# A nanobody against a LuxR-type domain from Saccharothrix

The surface our binder covered was built from helices and loops. It took in a proline-bearing loop toward the target's N-terminus, the end of a helix with the loop that follows it, and one face of the C-terminal helix. The target was an HTH luxR-type domain-containing protein from an unclassified Saccharothrix, and the binder was a nanobody.

The target sequence was: MIAETAGTGSHENAPEDAKSPALSQREEQVLRHVARGLTHGQIARILGISQHTVDTYIKRIRTKMTLGNKAELTRAALEYEAALT

The starting nanobody was: QVQLQESGGGLVQAGGSLTLSCAVSGLTSRIFDVGWFRQAPGKEREFVAAIAGVGGSTYYTDSVKGRFTISRDNAKNTVFLQMNSLKPEDTAVYYCAASRRILGRYGYREDLYDYWGQGTQVTVSS

Computed backbone of the complex, before any changes:
Amino acid sequence: MIAETAGTGSHENAPEDAKSPALSQREEQVLRHVARGLTHGQIARILGISQHTVDTYIKRIRTKMTLGNKAELTRAALEYEAALT
Amino acid sequence: QVQLQESGGGLVQAGGSLTLSCAVSGLTSRIFDVGWFRQAPGKEREFVAAIAGVGGSTYYTDSVKGRFTISRDNAKNTVFLQMNSLKPEDTAVYYCAASRRILGRYGYREDLYDYWGQGTQVTVSS
């Protein structure tokens, strides 16, 4: 059987590393852009992916890090950015 | 070379308190999750508590909720486990562990940790 993946679009949907319990490198990249105050659309353009895929990454970050709202996400993102410096 | 050093263990009477420390050195980033695990004689090592390196989220096994508090001093790369209302069943060797990845809510999984300390004995007498 030839694998037909048109409906799952590898780069439009979050990649398979989403099943890993640890925060992925891509999720960390997204978190850094959140710290910079970028909108989801701006992040999507920078990373070359759809906004839907960015939204999926954000949802995964919030689930993995137990961040219940946007304010908590933003705080975590700022802490991540500060820890890099 | 990454090194984890536990301290603060000892003998304490039931109802007492102890604070364990885990000093982490050799990591180039302060972005690391820390977990505490314990192993009583003849039992499997079990999860106690974890703190995320970012966001400050904490996680506890049910048997220690309300009695133990994990916290972190980012300036010193040191993680603390405050243990209050200690019971004889808390007697164990306590290990700290660190992961280079952000584990968040999955910090209970010992297989995700890259580095381990040597352990510190906590003994709670009745």

Residues are numbered sequentially along each chain, not by an antibody scheme. Every structure, and the effect of every sequence change, was computed rather than measured.

At the outset, the nanobody's CDR1 rested on target Y80, A83 and L84. CDR2 reached from target M65 and T66 across to A76, E79 and Y80, while CDR3 ran along P21, A22 and L23 and also met T63, K64, M65 and Y80. Each mutant carried one substitution in the nanobody and was compared with the parent, meaning the best design up to that point.

## CDR3 along the target's loop and helix end

Let's begin with Y106L, which basically pushed predicted binding downward. The binder's tyrosine had packed against target P21, and with leucine there the complex could not be modelled reliably. Aromatic rings often stack well on proline, so the leucine may have lacked the flat face this spot favored. The starting design remained the parent.

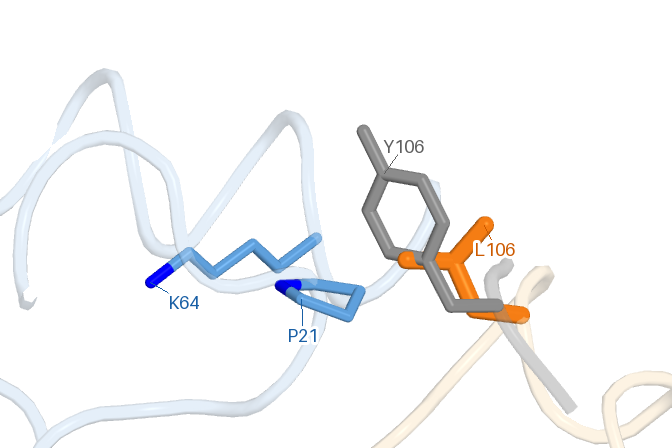
The Y106L substitution near target P21 and K64, with the old side chain in gray, the new one in orange and target residues in blue. The close-ups each come from a single predicted structure, whose polar contacts are dashed; only those that persist from model to model count as bonds in the text.

With R101M, predicted affinity declined from that of the parent. The arginine had lain against target A22 and hydrogen-bonded to the backbone of L23, whereas the mutant had no dependable placement on the target. Methionine keeps a long, flexible chain but gives up the charged, hydrogen-bonding tip, and that tip may have mattered.

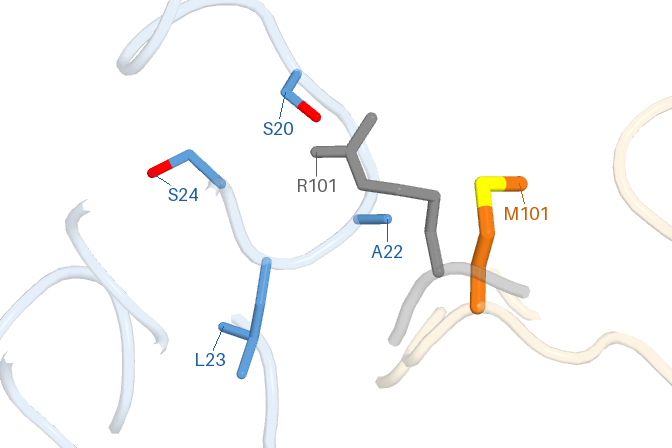
The R101M substitution beside target S20, A22, L23 and S24.

For R105M, the affinity prediction came back flat. Like the arginine, the methionine leaned on target T63 and K64 and kept a backbone-to-backbone hydrogen bond with K64. This position apparently worked through its main chain and the nonpolar stretch of its side chain, leaving the charge dispensable. The parent kept its arginine.

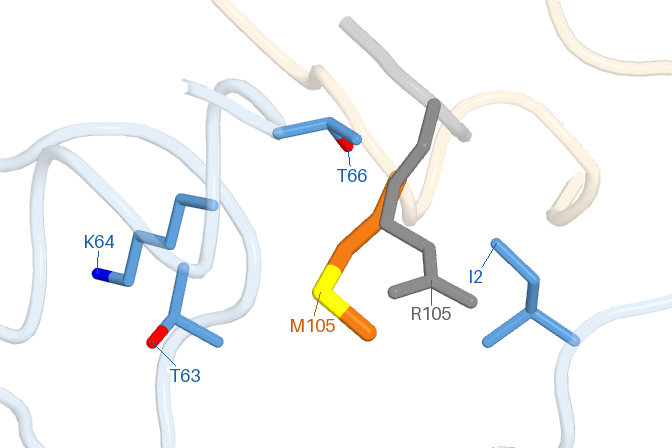
The R105M substitution with target T63, K64 and T66.

After I102L, the binder was predicted to bind tighter. Both side chains nestled against target L23, M65 and Y80, and both residues paired their backbone with that of L23. Nearby, binder S57 gained a hydrogen bond to the backbone of target T66, and binder V54 came away from M65.

Leucine has the same atoms as isoleucine but branches one carbon farther from the main chain, which may have suited the shape of this hydrophobic patch. The I102L mutant became the parent.

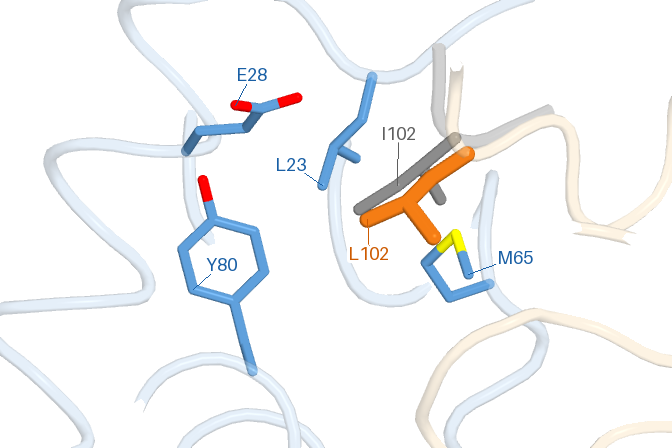
The I102L substitution among target L23, E28, M65 and Y80.

## The loops around target T66 and P21

Y59L, in CDR2, probably made a much worse binder. The tyrosine had both packed on target T66 and hydrogen-bonded to it, and the leucine mutant yielded no trustworthy model of the complex. Threonine offers a methyl group alongside polar atoms. Tyrosine can answer both, while the shorter leucine has no side-chain hydrogen bond to give.

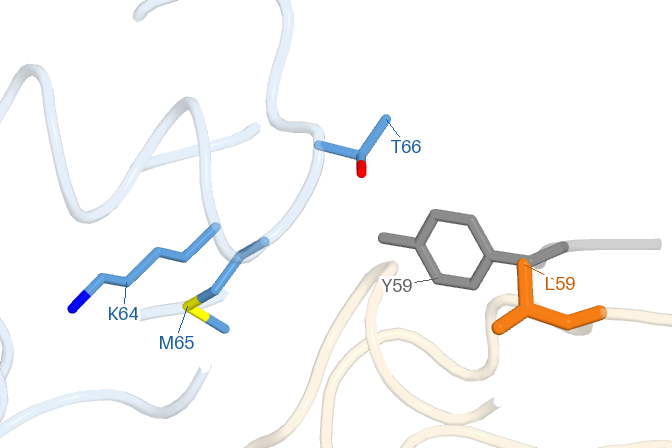
The Y59L substitution next to target K64, M65 and T66.

Back in CDR3, L103F basically drove predicted binding sharply upward. The leucine had only grazed target P21, A22 and K64, but the phenylalanine settled against P21 and A22. Proline and alanine present a low, nonpolar surface, and a broad ring could plausibly cover it where leucine fell short. This substitution was carried forward, so the parent was now I102L/L103F.

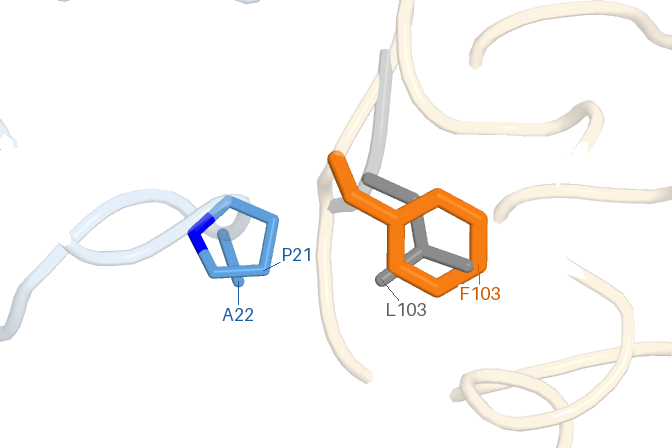
The L103F substitution beside target P21 and A22.

L112F brought a steep decline from the parent in predicted affinity. Leucine and phenylalanine each rested on target P21, though in the mutant, binder V54 lost its packing against target E79. The local contacts did not explain so large a drop. One possibility is that the bulkier ring crowded its neighbors and shifted the way the nanobody sat. Leucine stayed.

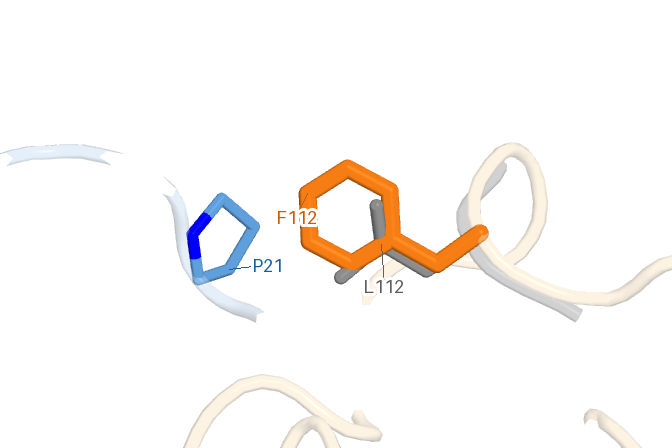
The L112F substitution next to target P21.

## CDR1 and the C-terminal helix

For V34M, the affinity prediction pointed up. Neither valine nor methionine made lasting contact with the target, so the visible changes lay elsewhere. Binder F32 took over from binder I31 in packing against target Y80 and A83, and binder F103 slipped off P21 while staying on A22.

I would infer that the longer side chain acted within the nanobody, repositioning CDR1 so that an aromatic ring faced the helix. The parent became V34M/I102L/L103F.

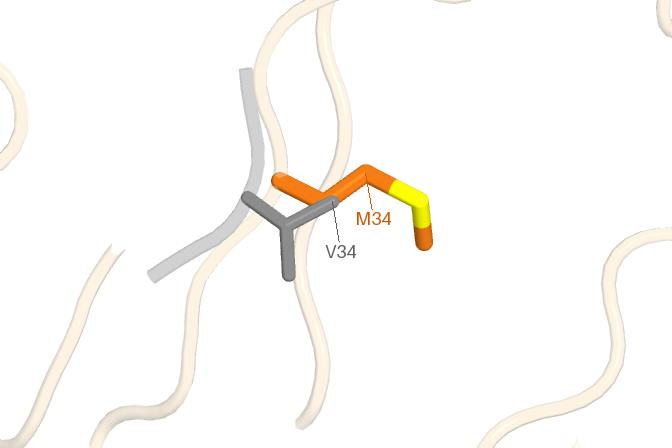
The V34M substitution, with no target residue close enough to be drawn.

After R30V, the binder was expected to hold on more loosely. In the parent, the arginine lay against target L84, whereas the valine merely brushed A83. The previous rearrangement also reversed: binder I31 displaced F32 from target Y80 and A83, and binder F103 returned to P21. The short valine probably could not reach L84 as arginine's long chain had, and it may have favored the earlier shape of CDR1. It was not kept.

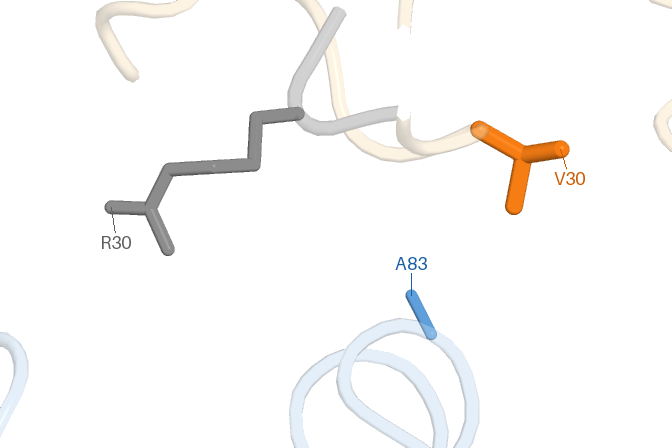
The R30V substitution near target A83, with the old binder laid onto the new pose.

## CDR3 against target A22 and L23

F103I was probably a far poorer binder. The isoleucine still touched target A22, just as the phenylalanine had, so the contacts alone did not account for the loss. Phenylalanine had now outperformed both leucine and isoleucine here, which suggested that the size and flatness of the ring counted for more than hydrophobicity alone.

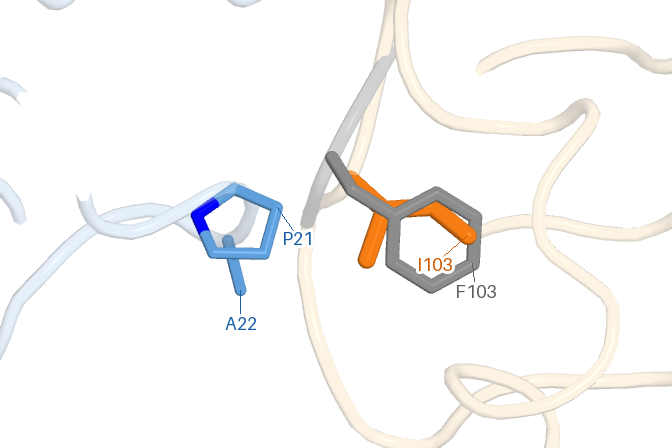
The F103I substitution beside target P21 and A22.

R101W basically sent predicted binding a long way down. In this parent the arginine packed on target A22, without its earlier hydrogen bond to L23, and with tryptophan no convincing complex emerged. A slender nonpolar chain and a bulky ring had both fallen short of arginine. Its combination of length, flexibility and positive charge seemed to matter, although the contacts could not say which mattered most.

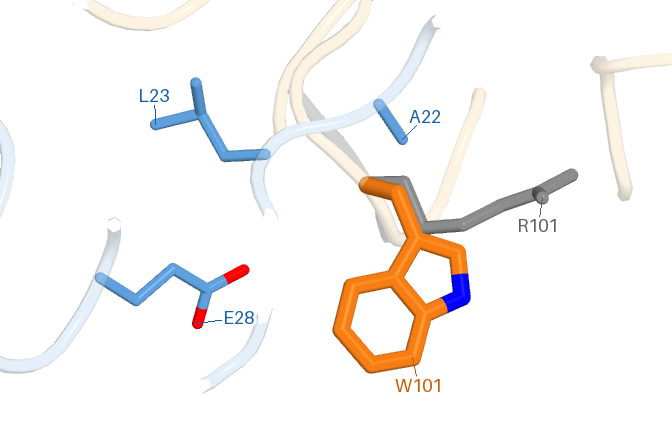
The R101W substitution near target A22, L23 and E28, with the mutant laid onto the earlier design's pose.

With L102V, predicted affinity fell far below the parent's. The valine retained the backbone hydrogen bond to target L23 and the packing on L23, M65 and Y80, and binder V54 moved back onto M65. The partners at position 102 were thus the same for all the residues tried there. Valine and isoleucine both branch right beside the main chain, and valine is smaller too, so leucine probably filled the space best. It stayed in the parent.

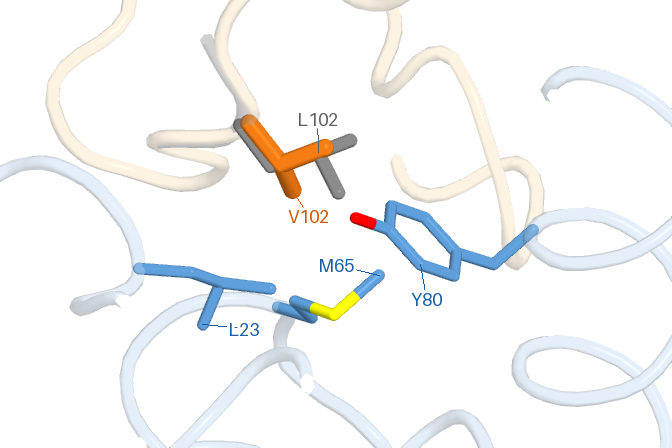
The L102V substitution among target L23, M65 and Y80.

## CDR2 and CDR3 on the target's loops

For S57R, the affinity prediction read level with the parent. The serine had hydrogen-bonded to the backbone of target M65 and T66. The arginine kept the bond to T66, packed against that residue and formed a salt bridge with target E72, but it gave up the bond to M65.

Those gains and losses may have cancelled. An exposed salt bridge often contributes little, because both charges must shed water and a flexible side chain must hold still. Serine was retained.

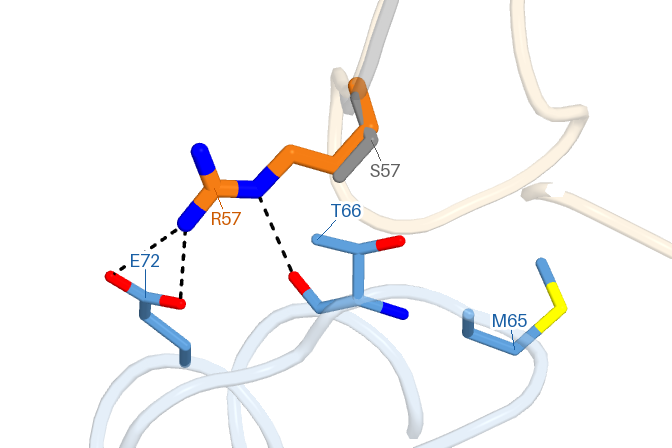
The S57R substitution with target M65, T66 and E72.

After F103P, the binder was predicted to bind much more loosely. Where the phenylalanine had rested on target A22, the proline mutant could not be placed with any certainty. Proline removes the aromatic surface that the other mutants at this position had pointed to. It also restricts the backbone, which may have disturbed binder L102 next door.

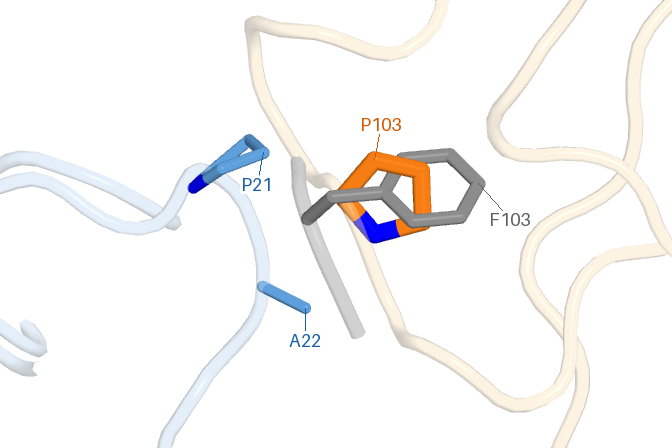
The F103P substitution near target P21 and A22, with the mutant laid onto the earlier design's pose.

Y106K probably gave a much weaker binder. The tyrosine had been packing on target P21, and with lysine the modelled complex was unreliable. Lysine, like the leucine tried earlier, has no ring to lay against the proline, and that shared lack was the simplest reading of both results. Its positive charge may have been a further burden near target K19 and K64.

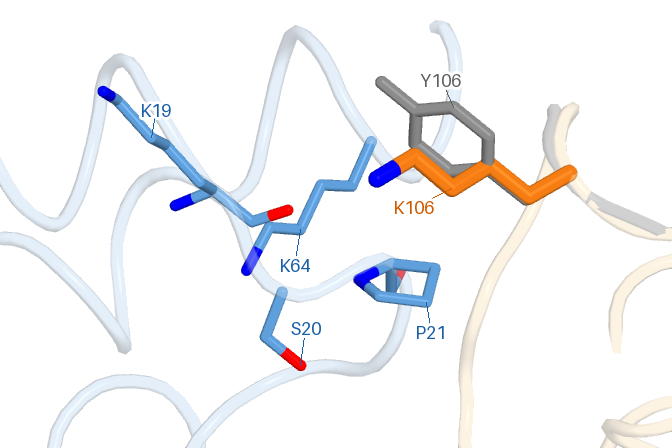
The Y106K substitution near target K19, S20, P21 and K64, with the mutant laid onto the earlier design's pose.

Y59H basically moved predicted binding downward. The tyrosine's packing and hydrogen bond with target T66 dwindled to a glancing touch, and binder S57 lost its bonds to the backbone of target M65 and T66. Histidine is aromatic and polar, but shorter than tyrosine. Together with Y59L, this suggested that the position needed tyrosine's full reach, which may also have steadied the neighboring part of CDR2.

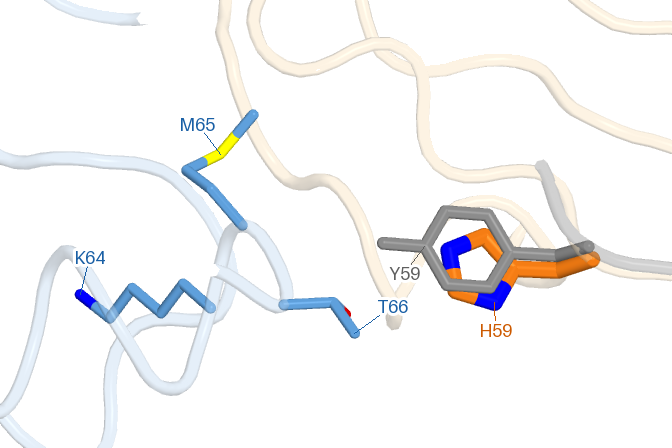
The Y59H substitution next to target K64, M65 and T66.

## The helix face from target A76 to A83

S29V produced a large decline in predicted affinity relative to the parent. The serine had only skimmed target A83, and the valine made no persistent contact at all. Once again, binder I31 replaced F32 against target Y80 and A83, and binder V54 traded target A76 for target L31.

With so little direct contact to lose, the effect was probably indirect. A small, polar serine may have allowed a CDR1 shape that the branched valine disfavored. The parent was unchanged.

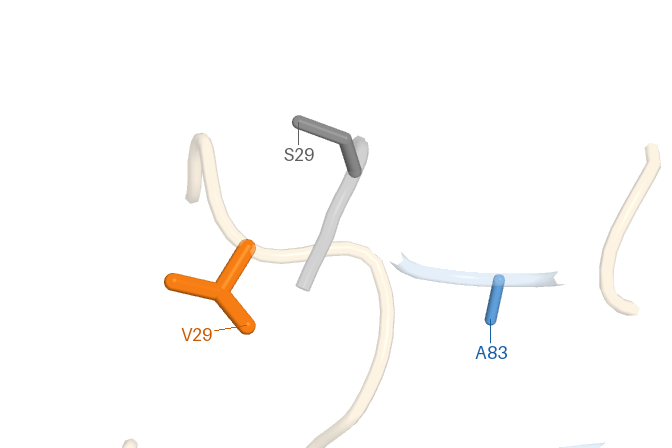
The S29V substitution near target A83.

For V54I, the affinity prediction was essentially flat. Isoleucine sat against target A76, E79 and Y80, as valine had. The patch seemed to have room for the extra carbon without rewarding it, and the parent kept its valine.

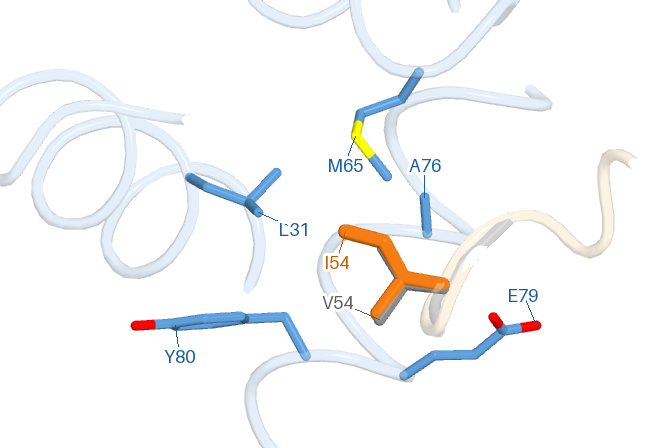
The V54I substitution among target L31, M65, A76, E79 and Y80.

## The interface as a whole

The best design overall was V34M/I102L/L103F. It was predicted to bind far better than the starting nanobody, and its interface was modelled with confidence.

Its sequence was: QVQLQESGGGLVQAGGSLTLSCAVSGLTSRIFDMGWFRQAPGKEREFVAAIAGVGGSTYYTDSVKGRFTISRDNAKNTVFLQMNSLKPEDTAVYYCAASRRLFGRYGYREDLYDYWGQGTQVTVSS

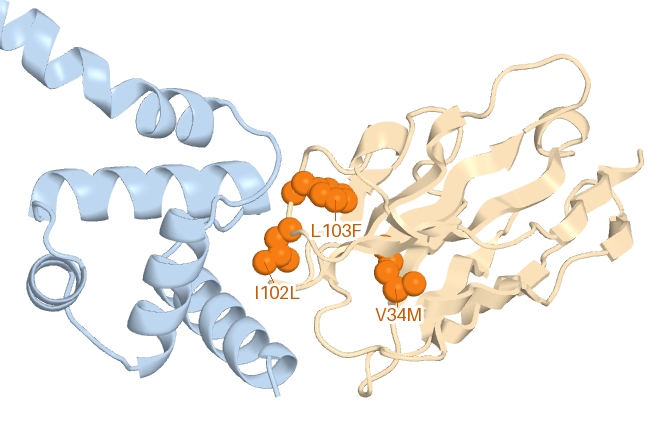
The whole final complex, with the target in pale blue, the binder in pale orange and the side chains that differ from the start as orange spheres.

So what did this target want from a binder? In CDR3, the predictions favored leucine at 102, lying against target L23, M65 and Y80 with its backbone paired to L23. Along target P21 and A22 they favored arginine at 101, aromatic rings at 103 and 106, and leucine rather than phenylalanine at 112. Position 105, whose backbone bonded to target K64, accepted either arginine or methionine.

In CDR2, they favored tyrosine at 59 for target T66. Position 57 could be serine or arginine, each bonding to the backbone of that same loop. Either valine or isoleucine served at 54, beside binder G55 and its backbone bonds to target R75 and E79. In and around CDR1, they favored serine at 29, the long arginine at 30 against target L84, and methionine at 34, a combination that presented binder F32 to target Y80 and A83.

The predictions argued against giving up the rings at 59, 103 or 106, or shortening the one at 59. They also disfavored nonpolar replacements for R101, side chains that branch beside the backbone at 29, 30, 102 or 103, and extra bulk at 112. Above all, they favored side chains shaped to their own patch of the target, backed by residues that appeared to hold the loops in position.